Mutating a nanobody against Actin-binding Rho-activating protein

Target, Actin-binding Rho-activating protein: MRGKDAHAHIGKEMEELCLVIRNTGKKEQDGQVRITFKQLFDRYVTISNKLVGVLLRARKYGLVDFEGEMLWQGKDDSVVITLFEDKDYPGIS

Starting nanobody, numbered sequentially like the target: QVQLVETGGGLVQPGGSLRLSCTASGFGVSSRRMTWYRQAPGKQRELVAVISGDGSFINYTDSVRGRFTISRDNTKNMVYLQMNSLKPEDTAVYYCNVGGSRSWGQGTQVTVSS

The two are predicted to dock like this:
Amino acid sequence: MRGKDAHAHIGKEMEELCLVIRNTGKKEQDGQVRITFKQLFDRYVTISNKLVGVLLRARKYGLVDFEGEMLWQGKDDSVVITLFEDKDYPGIS
Amino acid sequence: QVQLVETGGGLVQPGGSLRLSCTASGFGVSSRRMTWYRQAPGKQRELVAVISGDGSFINYTDSVRGRFTISRDNTKNMVYLQMNSLKPEDTAVYYCNVGGSRSWGQGTQVTVSS
């Protein structure tokens, strides 16, 4: 499906998120990449102040998952974020 | 307690249909990526179908595409797998999973045999 111009910008932020998680997190035995919110937040401090917003949207599109309705610095530092590397979705690679 | 319970499995002839249900308790499935996996004896657990929290992303493994349909009802905290045109190679224990969790339910057995 061809995206709109606004979706193209949102898509680039999600692409960057996936690259940061892939490069900073740990690839586990099931082929997925996992990182704590603390680790990702610390990495993102020099990139953008939109991390939580991008994470929520990436979860909506099925690219990542994590527990909870929101992520709060401090409270949710230990929440694990999973990046799904499924071959069956031709989205961000 | 956080649980996923799979139901709806059974014995069916080739070409038949089954509808699997996944009921979540202790947490909400809204906004969560939900996945059906299956595991045949002696084989690794394999992805069957995935659905995003709002349903905007759905995908299937090639061997079930066109025959199986994943869906969700967030108001009932449930996920479904409609399985049509069943084949003997679909025989497996089917599991639902939330967000790539390492915690698994007991699954539901699907057996396709004449």

All structures and effects described here were computed, and none was confirmed by experiment.

The first candidate carried G28N in CDR1, where the glycine had no lasting contact with the target. The calculation was indifferent to it. The asparagine found no partner either, and the starting design remained the template.

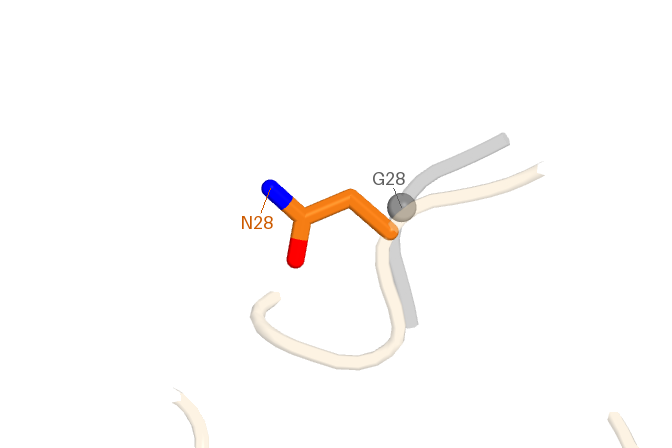
G28N, with the old side chain gray and the new one orange; target residues, blue in close-ups, are too distant to appear here. Dashes in these pictures mark polar contacts in a single prediction; the description keeps to bonds found in a majority of the models.

Next, G28N was paired with G53A in CDR2, where the glycine grazed target K60. This was a poorer predicted binder. The alanine only brushed target R59 and K60, the nanobody shifted, and its R33 lost a backbone hydrogen bond to target D65. Since G28N alone was neutral, the added methyl was the likely cause.

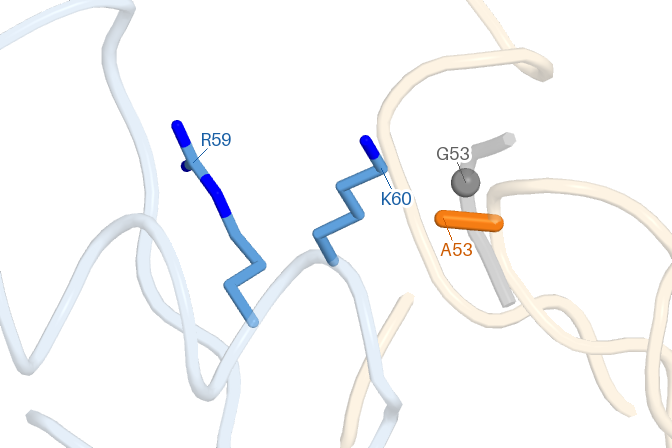
G53A with target R59 and K60.

G28N then came with S31I in CDR1 and R102K in CDR3. The backbone of S31 had hydrogen-bonded to target R59, and R102 had formed a salt bridge with target E28. The calculation favored this candidate, which became the template. I31 rested against target R59 and E69, while K102 kept the bridge. Added nonpolar contact may have helped, though neither mutation was tested alone.

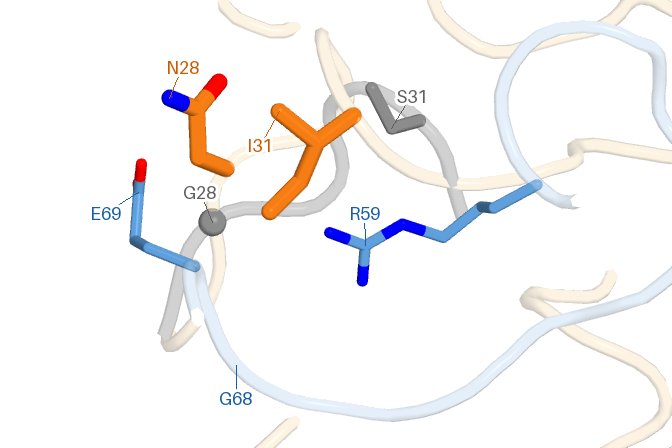
S31I and G28N with target R59, G68 and E69.

R33K, S56G and G100Y followed. In CDR1, R33 had hydrogen-bonded to target G62 and D65 and lain against F84. S56 in CDR2 had skimmed target K60, and the backbone of G100 in CDR3 had bonded to target R34. The set was strongly disfavored. No reliable binding arrangement emerged, possibly because two hydrogen-bonding positions changed at once.

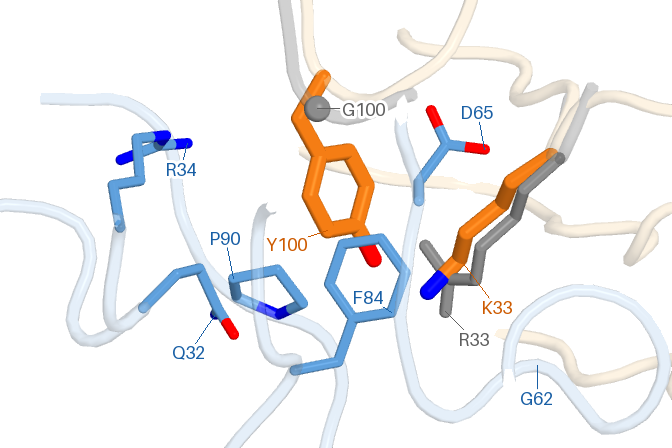
R33K and G100Y with target residues including R34, G62, D65 and F84.

Another candidate combined R32K, G99T and G100A. Nanobody R32 had a salt bridge to target D65 and a hydrogen bond to the F66 backbone. G99 lay lightly against target D65, T82 and F84, next to G100 and its bond to target R34. Predicted binding was far poorer. The model could not place the nanobody with confidence, and no single mutation could be blamed.

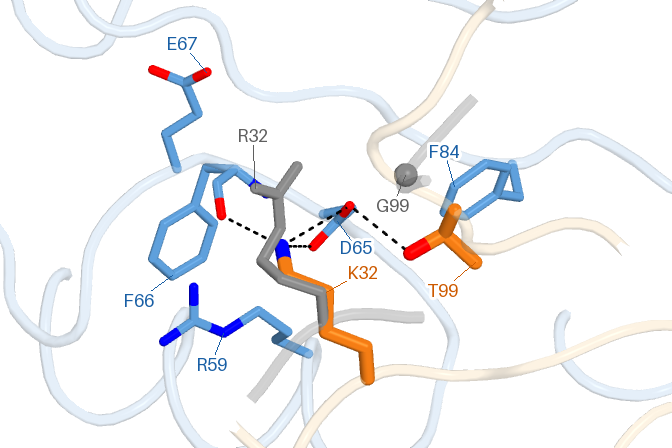
R32K and G99T with target R59, D65, F66, E67 and F84.

S52Q and D54N in CDR2 were tried with G99D. S52 had grazed target K60, Y61 and G62, D54 had leaned on K60, and G99 sat near D65. The calculation strongly disfavored the trio, leaving the docking uncertain. An aspartate beside target D65 could have added repulsion, although that effect was not isolated.

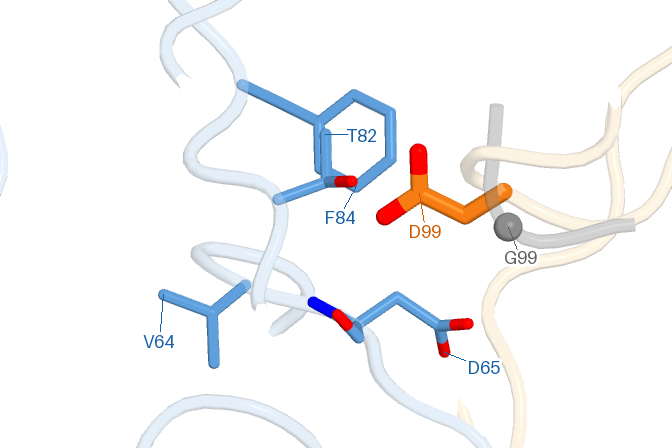
G99D laid onto the earlier design's pose, with target V64, D65, T82 and F84.

S56Y alone replaced a CDR2 serine that just reached target K60. It was predicted to stabilize the complex and was carried forward. The tyrosine lay against target K60 and Y61, although nanobody D54 lost its packing with K60. A broad ring probably covered this helical surface better than serine could.

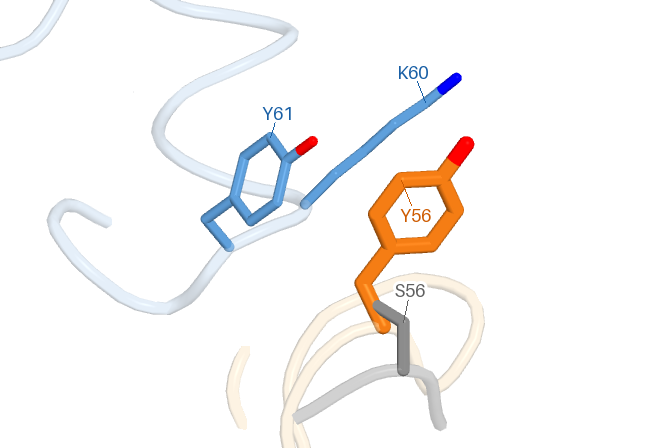
S56Y with target K60 and Y61.

R33E reversed the charge of an arginine that contacted target G62, D65 and F84 and now formed a salt bridge with D86. The result was a much poorer predicted binder, with no dependable placement. Glutamate could not donate arginine's side-chain hydrogen bonds and was probably repelled by the target's two aspartates.

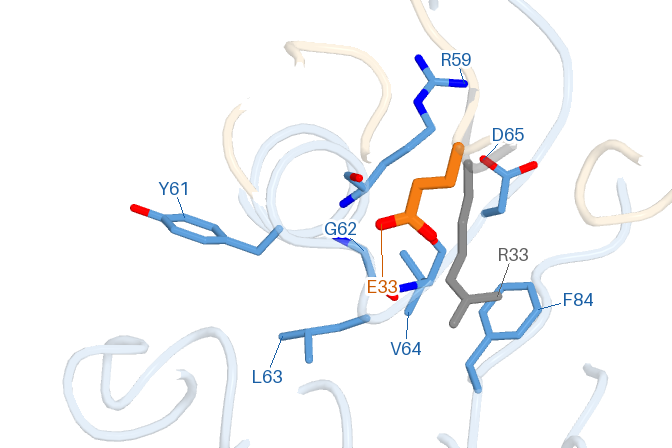
R33E laid onto the earlier design's pose, with target residues including G62, D65 and F84.

G55E and N59F came next, both in CDR2. G55 had no steady partner, and N59 had only brushed target Y89 and P90. The pair was favored and entered the template. F59 settled against target Y89, E55 made no lasting contact, and nanobody N28 gained a hydrogen bond to target E69. Aromatic packing was a plausible contributor, but the mutations were not separated.

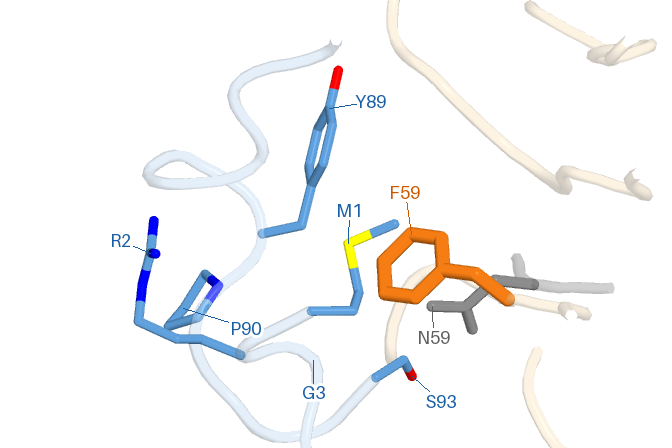
N59F with target residues including Y89 and P90.

G99M put a long side chain where glycine had lightly met target D65, T82 and F84. It was predicted to destabilize the complex severely, and no trustworthy structure resulted. With the threonine and aspartate candidates, this suggested that the position lacked room for a side chain or needed glycine's backbone flexibility.

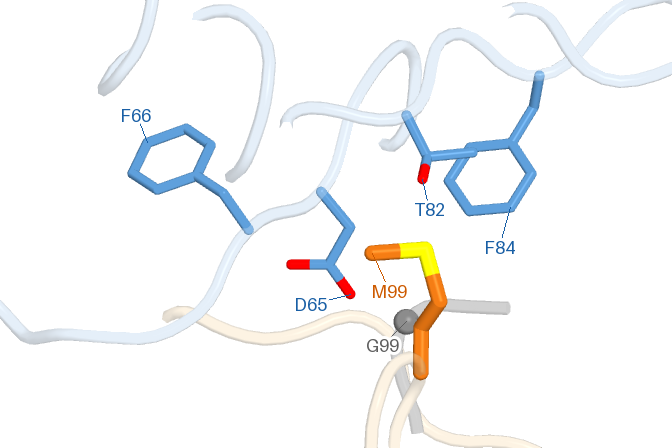
G99M with target D65, F66, T82 and F84.

G100S altered the neighboring glycine, whose backbone bonded to target R34. The calculation disfavored it. Serine still hydrogen-bonded to R34 and added contact with target F84, so the contacts did not explain the loss.

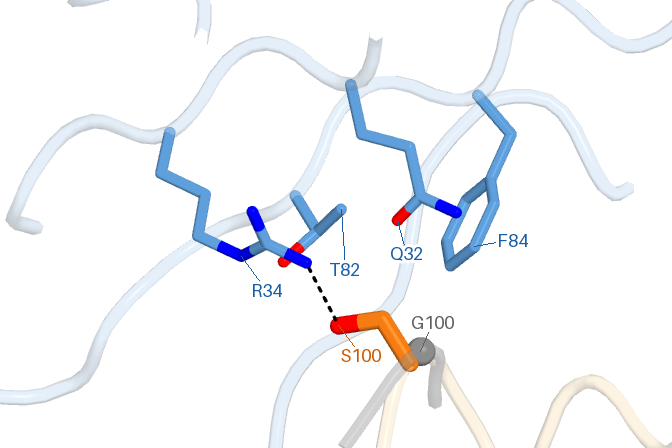
G100S with target Q32, R34, T82 and F84.

D54N, F57R and F59L were then introduced together in CDR2. D54 had a salt bridge with target K60, F57 rested on target Y61, and F59 on target Y89. This better predicted binder became the template. In a shifted pose, R57 formed a salt bridge with target D86 and lay along L63, while L59 also met D86. G53 and N54 both bonded to target K60, backbone to backbone. These gains apparently outweighed the lost K60 salt bridge and the lost contacts of N28 and I31, though the credit could not be divided.

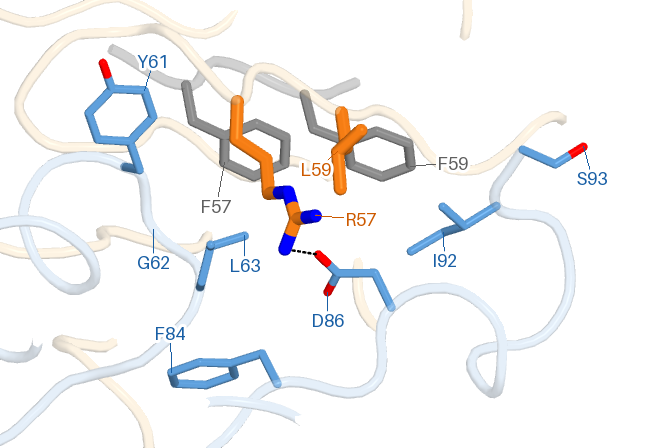
F57R and F59L with target residues including Y61, L63 and D86.

R32Y, L59R and G100R replaced the residues holding target D65 and F66, D86, and R34, respectively. The combination was heavily disfavored, and its position on the target was unresolved. Tyrosine could not keep the D65 salt bridge, and arginine at 100 may have been repelled by target R34.

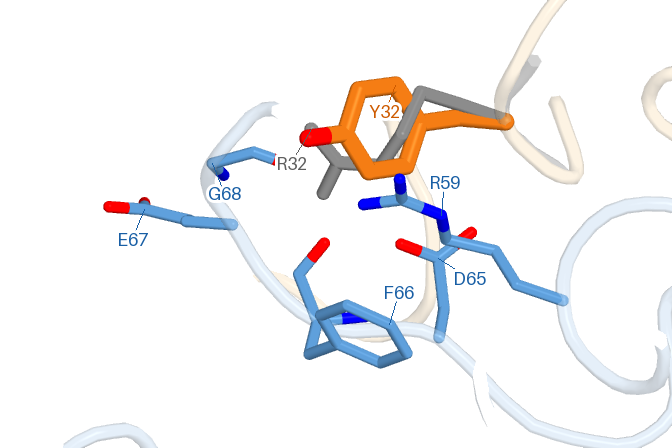
R32Y laid onto the earlier design's pose, with target residues including R59, D65 and F66.

The next candidate held I31Y, N54L and Y56L. I31 had skimmed target R59 and K60, N54 had bonded to K60 and touched Y61, and Y56 had lain against target H7 and Y61. A large destabilization was predicted. The pose moved, Y31 and L54 contacted K60, and L56 had no stable partner. Losing the backbone bond at 54 and the ring at 56 may both have mattered.

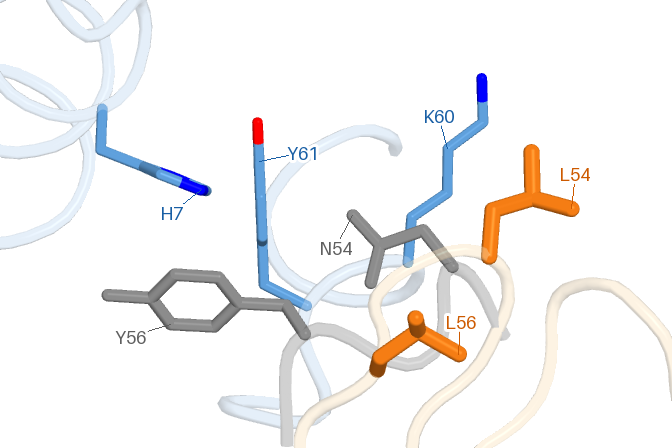
Y56L and N54L with target H7, K60 and Y61.

I31G alone removed a side chain that only grazed target R59 and K60. It gave a far poorer predicted binder. The glycine lost touch with the target, the nanobody shifted, and its R32 no longer packed against target D65. Isoleucine may have steadied CDR1, doing more than its light contacts suggested.

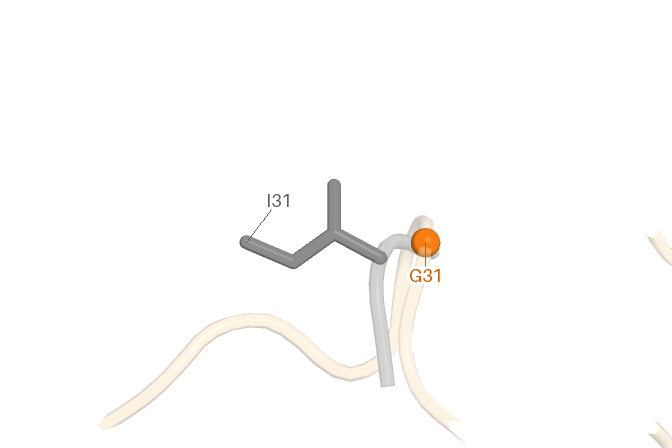
I31G, with the old binder laid onto the new pose and no target residue near enough to draw.

I31G was then joined by N54D and R57Y. Besides I31's light contacts, the template had N54 against target K60 and Y61, and R57 bridging to target D86. The calculation strongly disfavored this set. D54 kept the backbone bond to K60 but lost Y61, and Y57 made a hydrogen bond to D86 in place of the salt bridge. I31G had been very costly alone, so the share of the other two was unclear.

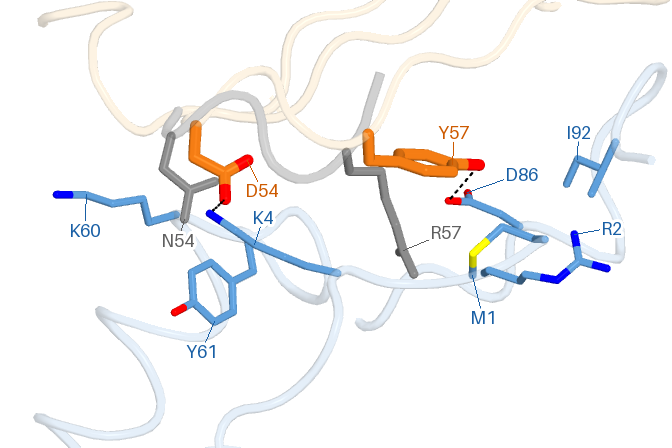
R57Y and N54D with target residues including K60, Y61 and D86.

R32K, L59T and K102Q changed the residues that bridged to target D65, rested on D86 and bridged to E28, respectively. They were predicted to destabilize the complex greatly, and no credible docking remained. Glutamine lacked the charge to pair with E28, and lysine may not have reproduced arginine's hold on both D65 and F66.

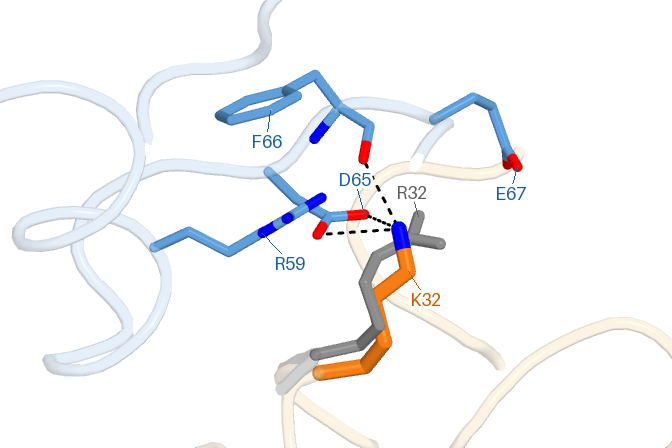
R32K with target R59, D65, F66 and E67.

The best design was the template carrying G28N, S31I, D54N, G55E, S56Y, F57R, N59L and R102K. It was a far better predicted binder than the start, with a confidently modelled interface.

Final nanobody: QVQLVETGGGLVQPGGSLRLSCTASGFNVSIRRMTWYRQAPGKQRELVAVISGNEYRILYTDSVRGRFTISRDNTKNMVYLQMNSLKPEDTAVYYCNVGGSKSWGQGTQVTVSS

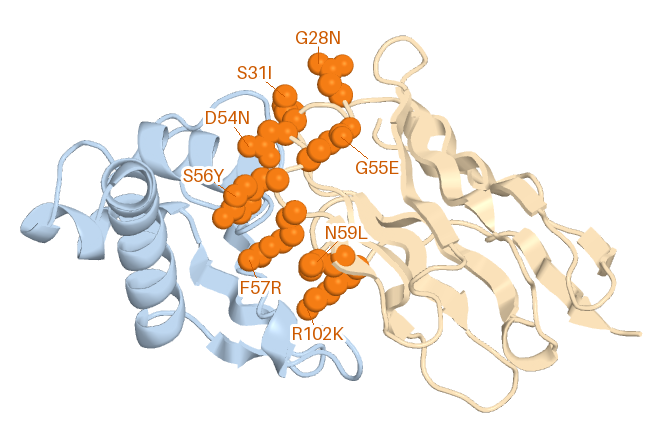
The final complex, with the target pale blue, the nanobody pale orange and the side chains that differ from the start as orange spheres.

For this target, the predictions favored positive side chains facing its acidic residues: nanobody R32 at D65, R33 and R57 at D86, and K102 at E28. They also favored tyrosine at 56 against target H7 and Y61, and a CDR2 backbone able to bond to target K60 through G53 and N54. Isoleucine was much preferred to glycine at 31. Nanobody L59 contacted target D86, while framework Y37 and L47 covered target Y89, although these two were never varied.

The clearest things to avoid were a negative charge at nanobody position 33, glycine at 31, and side chains in place of G99, G100 and probably G53. Every candidate that replaced R32 was also strongly disfavored, though always with other mutations present.